Student: The target is a thiol-disulfide isomerase and thioredoxin from Aeropyrum camini, possibly just one domain of it. Its sequence is: MDGRMTKIVTAKDVKDVLRELDSSKKVVIDFWSPYCKPCEIIDKILLQLIESGECKDMTIIKVNAVETPEAILTFSVLGLPTLILYEDGKEKARFYGAKDVEEIKEMLKC

The binder is a nanobody, numbered sequentially along its chain, and starts as: EVQLVESGGGLVQAGGSLRLSCVASGIDIDGDLLAWYRQPPGNERDWVATIAPDEIRYADSVKGRFTVSRDNAKNTLYLQMNSLEPEDTATYYCWDISEGIWGQGTLVTVSS

Predicted starting complex, target first:
């Protein structure tokens, strides 16, 4: 398997998120909504880090807060945007609010 | 200073109706993602409904009985609850997801 692959998946419900946490070694959960302007900035930064190759070997799970409200409760999300890093099924870090590219790289250990 | 205050809860018989209000102060809810959650006695919070500028979603357990709406001019979110069942007994909370602020809750008790 190509060891540099990072994939982006869109969760349809909380079960999709839990399934990925069980099956993937490094997961970033990205809580967003279409009504969240700082979320656009975070999402663009994430995409750029993946496309540049700076962030590798992870799964990014996009969770739309409008479509998956149960996930908000499950992960105790307090507001948007929120990123949560999981490694080996365990939460390692989270932050919410606007962040710049260097803050995101540090959190994700890129 | 910034807060959401729910009201309109109370005791009602099964089959009855109540309208809950959630009044925001210190923030403007126009354009925000808003939701109602509830916490049945002795249980965890459950999602009830979400309202965004372009869409509304409901939990399966309340579809057809509950209606969420907003009045941006009054800075208020509403939940109209019809055909109430004892299982709807809970403290109801409003949440401004865009601002990350929860209300204090209003108790609804549905007796059989």
């Amino acid at each position: 398997m190509d060891g540099r692959m990072t994939k982006i998946v869109t969760a349809k419900d909380v079960k999709d998120v839990l399934r990925e946490l069980d099956s993937s070694k490094k997961v970033v959960i990205d809580f967003w909504s279409p009504y969240c302007k700082p979320c656009e900035i975070i999402d663009k930064i994430l995409l750029q880090l993946i496309e540049s190759g700076e962030c590798k070997d992870m799964t990014i799970i996009k969770v739309n807060a409008v479509e998956t409200p149960e996930a908000i409760l499950t992960f105790s999300v307090l507001g948007l945007p929120t990123l949560i890093l999981y490694e080996d099924g365990k939460e390692k870090a989270r932050f919410y609010g606007a962040k710049d590219v260097e803050e995101i790289k540090e959190m994700l250990k890129c | 200073e910034v807060q959401l205050v729910e009201s309109g809860g109370g005791l009602v018989q099964a089959g009855g109706s109540l309208r809950l209000s959630c009044v925001a102060s210190g923030i403007d809810i126009d354009g925000d993602l808003l939701a109602w959650y509830r916490q049945p006695p002795g249980n965890e919070r459950d999602w009830v409904a979400t309202i965004a500028p372009d869409e509304i979603r409901y939990a399966d357990s309340v579809k057809g009985r509950f209606t969420v709406s907003r009045d941006n001019a009054k800075n208020t979110l509403y939940l109209q609850m019809n055909s109430l069942e004892p299982e709807d007994t809970a403290t109801y909370y409003c949440w401004d997801i865009s601002e990350g602020i929860w209300g204090q809750g209003t108790l609804v008790t549905v007796s059989s």

Where is the site?

Tutor: It spans the target's loop residues Ser33, Tyr35, Cys36, Ala65 to Glu67 and Val77 to Leu80, helical Pro69, Glu70, Ile72 and Leu73, and Tyr96 on a strand. All structures and outcomes here are computed predictions, with no binding measurements behind them. The starting binder, our first parent sequence, cannot be placed reliably on the target.

Student: After p.Glu99Gly, does the binder bind the target more or less avidly?

Tutor: More avidly, the prediction suggests. The binder now settles into a pose, with Gly99 in CDR3 just brushing the target's Tyr96. Glycine adds almost no contact, so shedding bulk or charge, or freeing the backbone, may be what helps. This becomes the parent sequence.

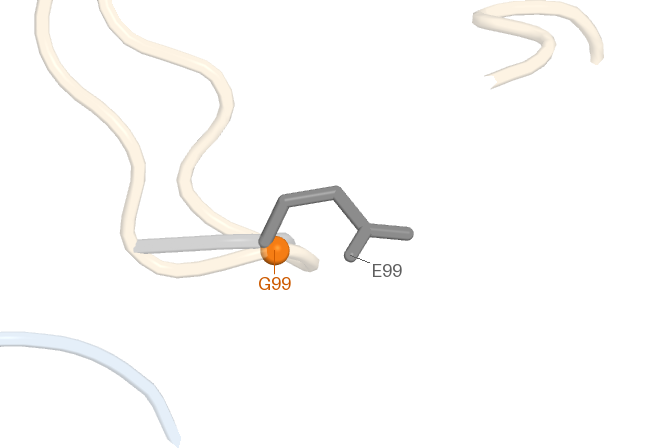
Close-up of p.Glu99Gly, with the old side chain gray and the new orange; target residues are blue in close-ups, but none is near enough here. The close-ups each come from a single predicted structure, whose polar contacts are dashed; some don't hold up in repeat predictions, and the text doesn't count them.

Student: Tell me plainly whether p.Pro53Gly helps or harms binding.

Tutor: It is predicted to harm it greatly. Pro53 in CDR2 rests against the target's Tyr35, and with glycine the pose becomes uncertain. Proline both stiffens a loop and stacks well on aromatic rings, and glycine does neither.

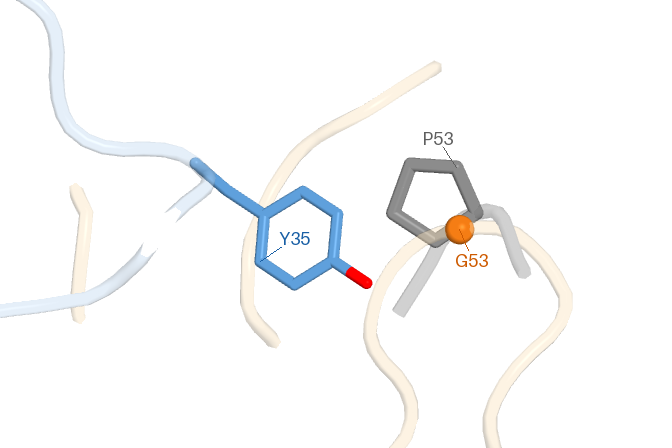
Close-up of p.Pro53Gly, laid onto the parent's pose, with target Tyr35.

Student: Suppose p.Pro53Val were introduced. What would happen to binding?

Tutor: It would probably weaken sharply. Again the contact with the target's Tyr35 gives way to an unreliable pose. Valine is nonpolar and similar in size, so proline's ring shape or backbone constraint seems to matter. Proline stays.

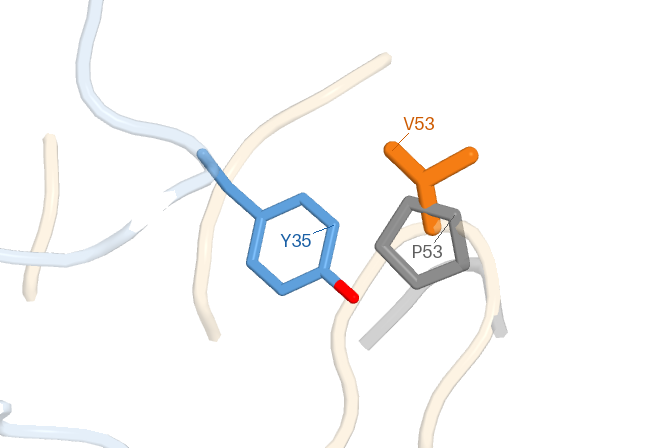
Close-up of p.Pro53Val with target Tyr35.

Student: Suppose p.Gly99Met were present. Would this become a poorer binder?

Tutor: Yes, a poorer one in the model. Methionine only grazes the target's Tyr96, as glycine does. Elsewhere, the binder's Tyr37 and Glu55 lose hydrogen bonds to the target's Pro69 backbone and Tyr35, respectively, and binder Arg45 leaves target Leu73. With glutamate also unfavorable, a long side chain here may disturb how the binder sits.

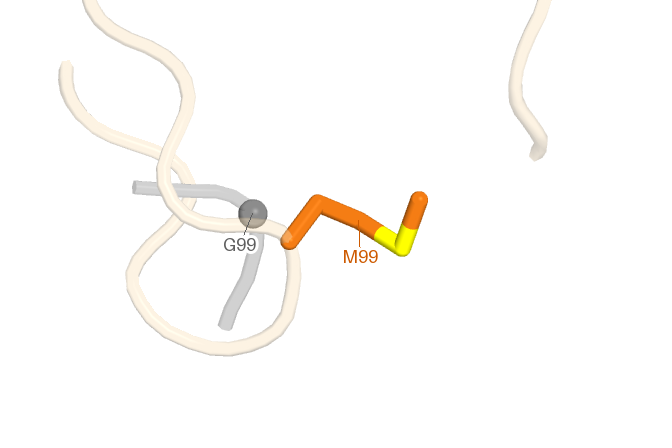
Close-up of p.Gly99Met, with no target residue near enough to draw.

Student: Can you tell me whether p.Arg57Gly damages the interface?

Tutor: Yes, predicted binding suffers badly. Arg57 in CDR2 lies against the target's Val66 and Glu67, and without it no dependable pose emerges. Its long stem and positive tip plausibly suit that pairing of nonpolar and acidic neighbors.

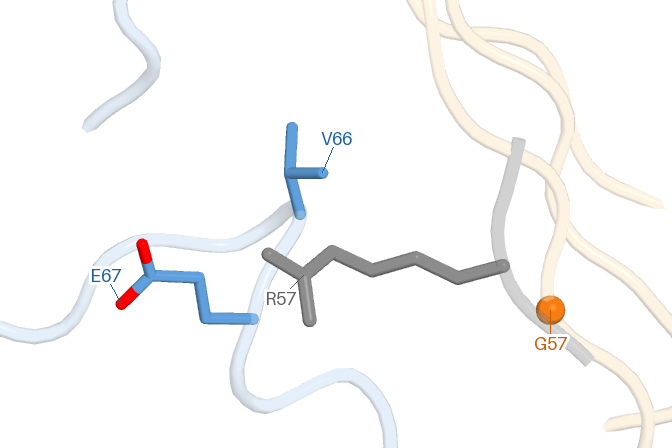
Close-up of p.Arg57Gly with target Val66 and Glu67.

Student: After p.Ser98Asn, is binding more or less avid?

Tutor: Far more avid, by prediction. Ser98 in CDR3 hardly reaches the target's Tyr35, whereas Asn98 hydrogen-bonds through its backbone to target Tyr96. The binder's Tyr37 also meets target Ile72, its Arg57 forms a salt bridge with Glu67, and its Trp95 hydrogen-bonds to the Val77 backbone. Asparagine may favor a loop shape that seats the whole binder better. This is the new parent sequence.

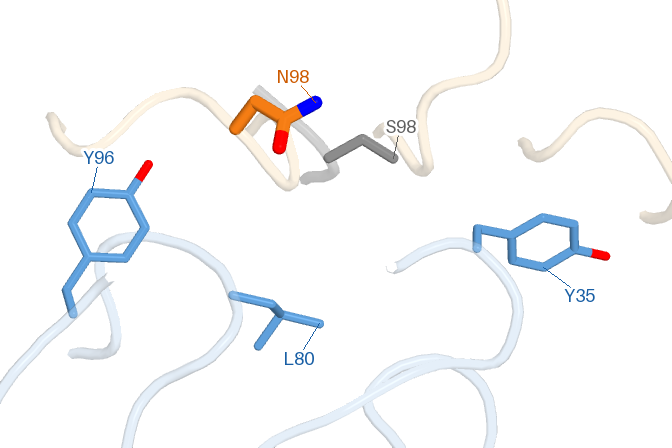
Close-up of p.Ser98Asn with target Tyr35, Leu80 and Tyr96.

Student: Does p.Asp30Glu help or harm?

Tutor: Neither, really, in the model. This CDR1 position makes no lasting contact with the target as either residue, and the charge is unchanged. The parent sequence keeps aspartate.

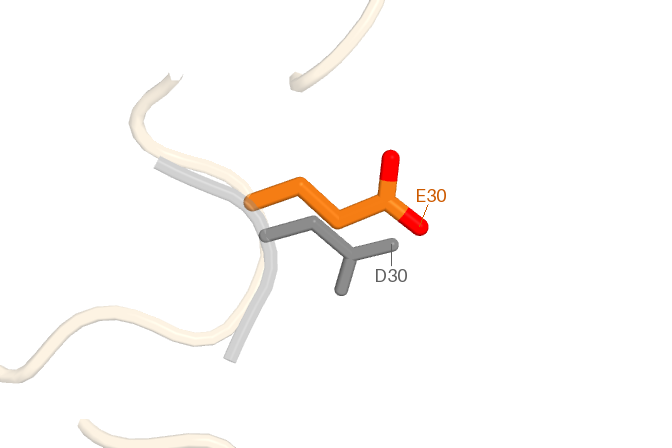
Close-up of p.Asp30Glu, with no target residue in range.

Student: Suppose p.Trp95Val + p.Ile97Leu were introduced. What would happen?

Tutor: Binding would likely improve. In CDR3, Val95 only skims the target's Leu78, giving up tryptophan's contacts with Ile72, Gly79 and the Val77 backbone. Leu97 trades isoleucine's contacts with target Tyr35 and Cys36 for Ile72, while keeping both packing and a backbone-to-backbone hydrogen bond with Leu80.

Hydrogen bonds also appear from binder Asn98 and Trp102 to the target backbone at Tyr35 and Leu78, respectively, and from the binder's Gly99 backbone to Tyr96. Binder Leu33 leaves target Tyr35, and binder Gly100 loses its backbone bond to Leu78. The loop seems to repack, but neither mutation can be credited alone. Both enter the parent sequence.

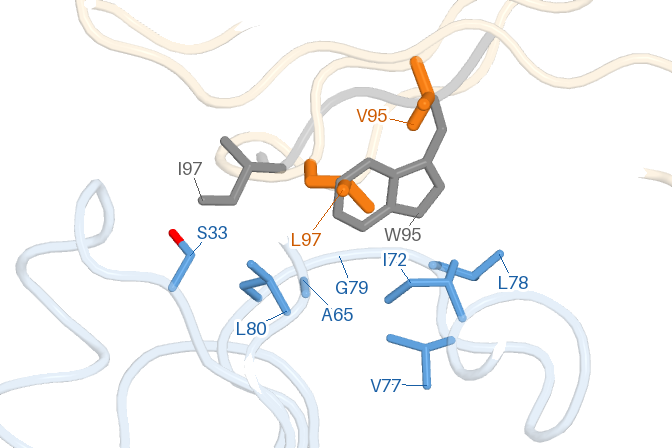
Close-up of p.Trp95Val + p.Ile97Leu with target residues including Ile72, Val77, Leu78, Gly79 and Leu80.

Student: Suppose p.Asp54Thr were present. Would this be a poorer binder?

Tutor: No, it is expected to be about as good. Asp54 in CDR2 both touches and hydrogen-bonds to the target's Tyr35. Threonine keeps just the bond, so a negative charge appears unnecessary. The mutation is not carried forward.

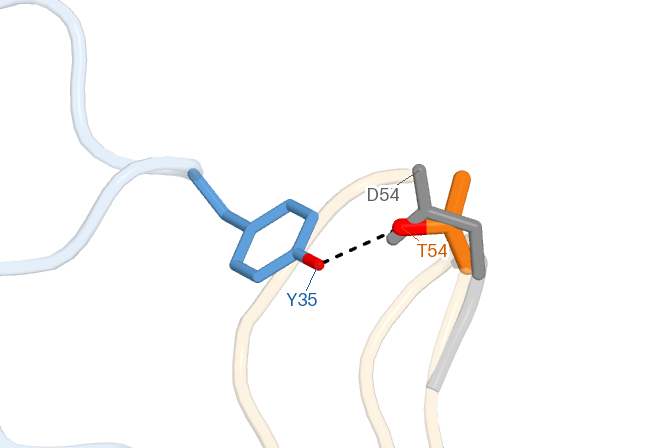
Close-up of p.Asp54Thr with target Tyr35.

Student: Can you tell me whether p.Leu97Ala + p.Gly100Ala damages the interface?

Tutor: Yes, binding likely suffers severely. Ala97 holds on to the target's Leu80 but no longer reaches Ile72. Ala100 presses against target Leu78 and Tyr96, in place of glycine's backbone hydrogen bond to Tyr96. The binder's Gly99 loses its bond to Tyr96 too, and its Tyr37 and Trp102 leave Ile72. An underfilled hydrophobic patch, a crowded loop or both could be responsible.

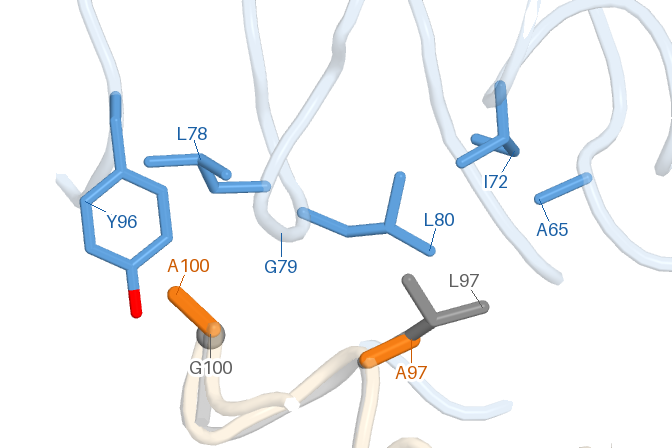
Close-up of p.Leu97Ala + p.Gly100Ala with target residues including Ile72, Leu78, Leu80 and Tyr96.

Student: After p.Leu33Met, does it bind more or less avidly?

Tutor: Less avidly, the model indicates. Leu33 in CDR1 sits against the target's Val66, and methionine reaches Tyr35 and Ala65 as well. Binder Arg57 gains contact with target Glu67, while binder Asp54 loses its hydrogen bond to Tyr35. The contacts don't clearly explain the decline, but touching more of the target is no guarantee of a better fit.

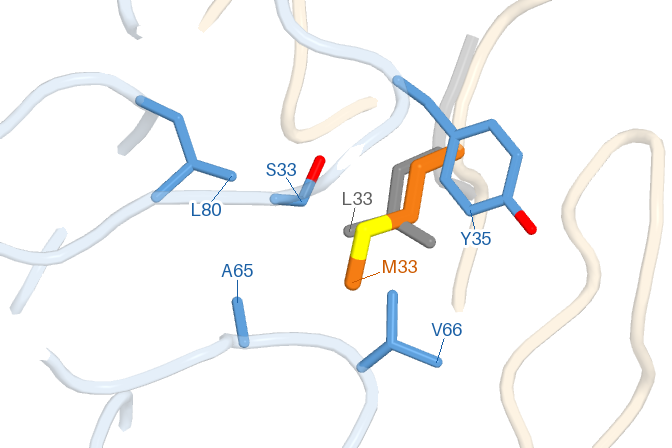
Close-up of p.Leu33Met with target residues including Tyr35, Ala65 and Val66.

Student: Tell me plainly whether p.Glu55Tyr helps or harms.

Tutor: It harms predicted binding. Glu55 in CDR2 lies against the target's Tyr35 and Val66 and hydrogen-bonds to Tyr35, while tyrosine keeps only Val66. The binder's Arg57 also leaves Val66, gaining a hydrogen bond to the target's Glu67 backbone. The ring may be too bulky for this spot.

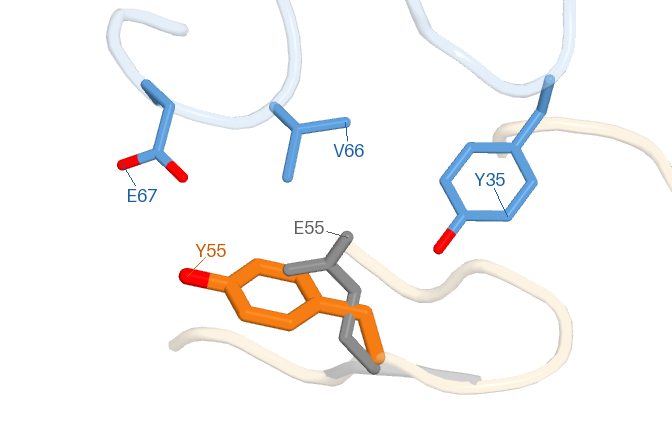
Close-up of p.Glu55Tyr with target Tyr35, Val66 and Glu67.

Student: And if p.Glu55Val were introduced, what would happen?

Tutor: Probably little change in binding. Valine cannot make the hydrogen bond but stays against both Tyr35 and Val66 of the target. The binder's Arg57 gains packing with target Glu67 and hydrogen bonds to the Val66 and Glu67 backbone, which may compensate. Comparing valine with tyrosine suggests that staying in touch with Tyr35 matters more than bonding to it. The parent sequence keeps glutamate.

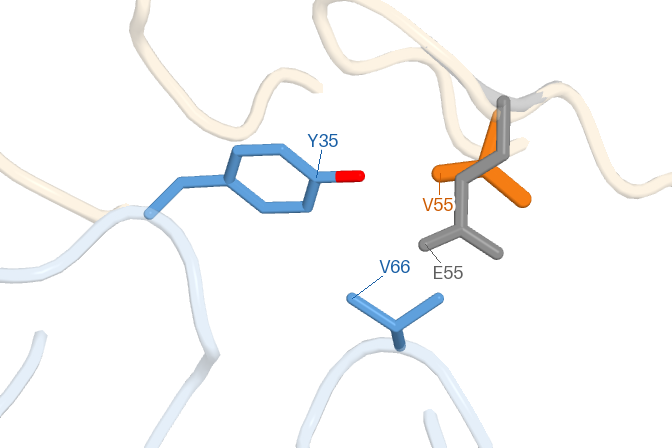
Close-up of p.Glu55Val with target Tyr35 and Val66.

Student: Suppose p.Thr50Pro + p.Leu97Phe were present. Would this be a poorer binder?

Tutor: Yes, a much poorer one, by prediction. Thr50 in CDR2 only grazes the target's Pro69, whereas proline nestles against Val66 and Pro69. Phe97 retains leucine's contacts with target Ile72 and Leu80, including the backbone bond. Binder Arg57 engages Val66 and Glu67 more closely, but binder Glu55 loses Tyr35 altogether. Proline might distort its strand, or phenylalanine might overfill its space; this variant cannot separate the two.

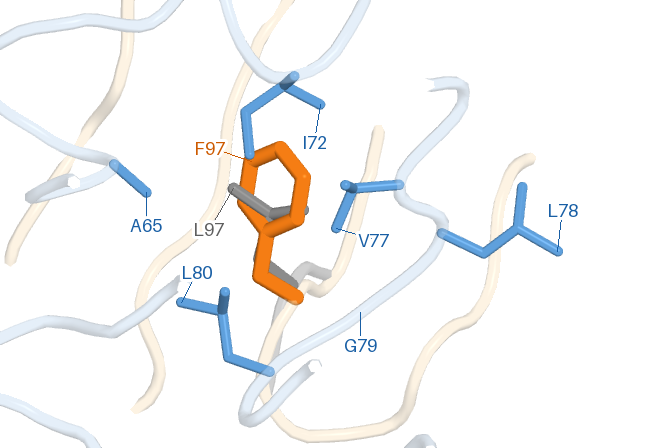
Close-up of p.Leu97Phe with target residues including Ile72, Leu78 and Leu80.

Student: Can you tell me whether p.Ala52Gly damages the interface?

Tutor: No, binding likely holds. Removing this CDR2 methyl group leaves only a faint contact with the target's Tyr35. The binder's Asp54 loses its hydrogen bond to that tyrosine, but Leu33 comes up against it, perhaps making up the difference. Alanine stays.

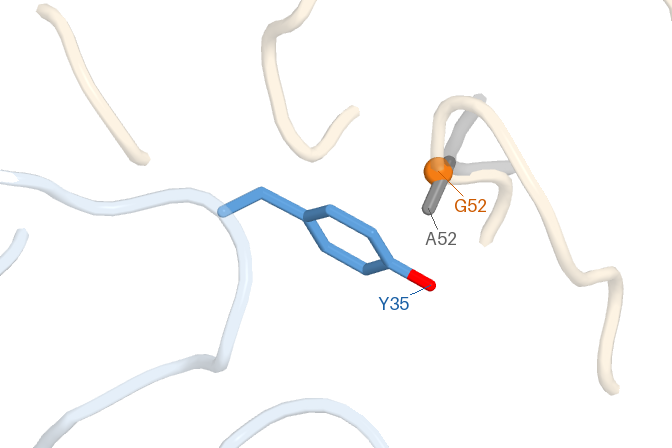
Close-up of p.Ala52Gly with target Tyr35.

Student: After p.Ile101Leu, is binding more or less avid?

Tutor: Apparently neither; modelled binding looks unchanged. At this CDR3 position, both isomers scarcely touch the target's Leu78, so their branching probably matters little. The parent sequence stands.

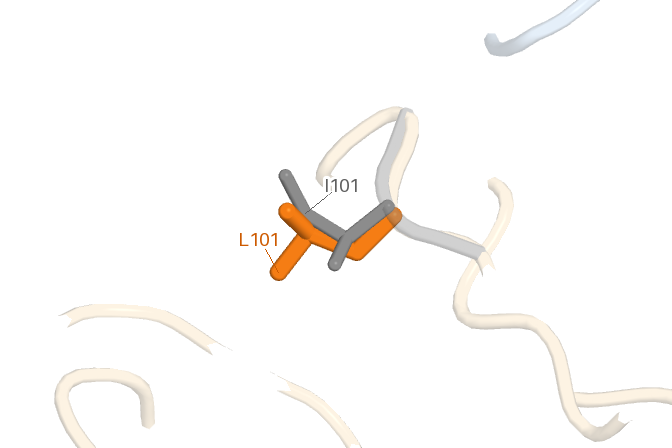
Close-up of p.Ile101Leu, with no target residue close enough to show.

Student: Does p.Arg57Phe help or harm?

Tutor: It is predicted to harm. Phenylalanine keeps arginine's contact with the target's Val66, but the binder's Glu55 loses its hold on both Tyr35 and Val66. Arginine may help position that acidic neighbor, which neither phenylalanine nor glycine could do through charge.

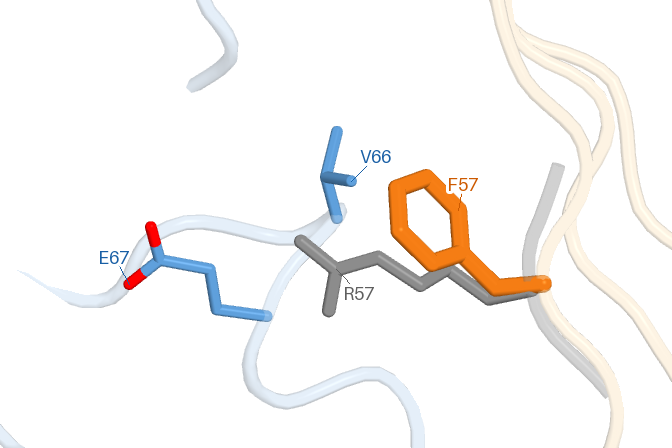
Close-up of p.Arg57Phe with target Val66 and Glu67.

Student: Which design comes out best overall?

Tutor: The one carrying p.Trp95Val + p.Ile97Leu + p.Ser98Asn + p.Glu99Gly, all in CDR3. It has a confidently modelled interface and is predicted to bind far better than the start. Its sequence is: EVQLVESGGGLVQAGGSLRLSCVASGIDIDGDLLAWYRQPPGNERDWVATIAPDEIRYADSVKGRFTVSRDNAKNTLYLQMNSLEPEDTATYYCVDLNGGIWGQGTLVTVSS

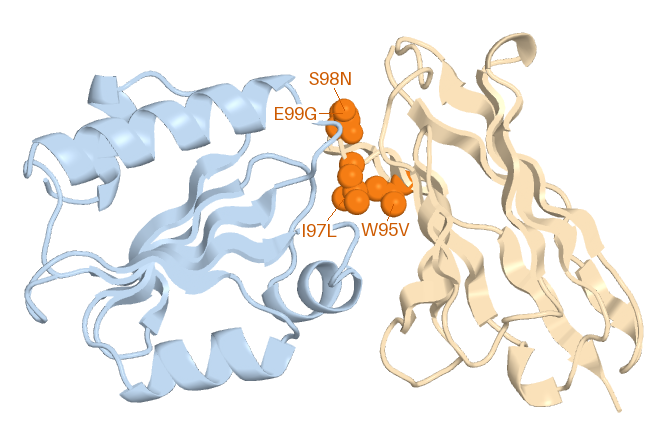
The whole final complex, with the target pale blue, the binder pale orange and side chains that differ from the start as orange spheres.

Student: So what does this target want from a binder?

Tutor: The predictions favor a close fit around the target's Tyr35 and Val66, supplied by Pro53, Leu33 and Arg57, with Ala52, Asp54 and Glu55 alongside. Binder positions 52, 54 and 55 tolerate glycine, threonine and valine, respectively, while the conservative swaps at 30 and 101 make little difference.

They also favor hydrophobic cover for the target's Pro69, Ile72, Leu73, Leu78 and Leu80, provided by the framework's Tyr37, Arg45, Trp47 and Trp102 together with Leu97 in CDR3. A medium-sized aliphatic residue at 97, paired with Val95, fares best among the combinations tried. Asn98 suits the target's Tyr35 backbone, and glycines at 99 and 100 offer their own backbones to its Tyr96.

They disfavor replacing the binder's Pro53 or Arg57, long side chains at 99, methionine at 33 and tyrosine at 55. Alanines at both 97 and 100, or Pro50 with Phe97, are also combinations to avoid, though the blame within each pair remains open.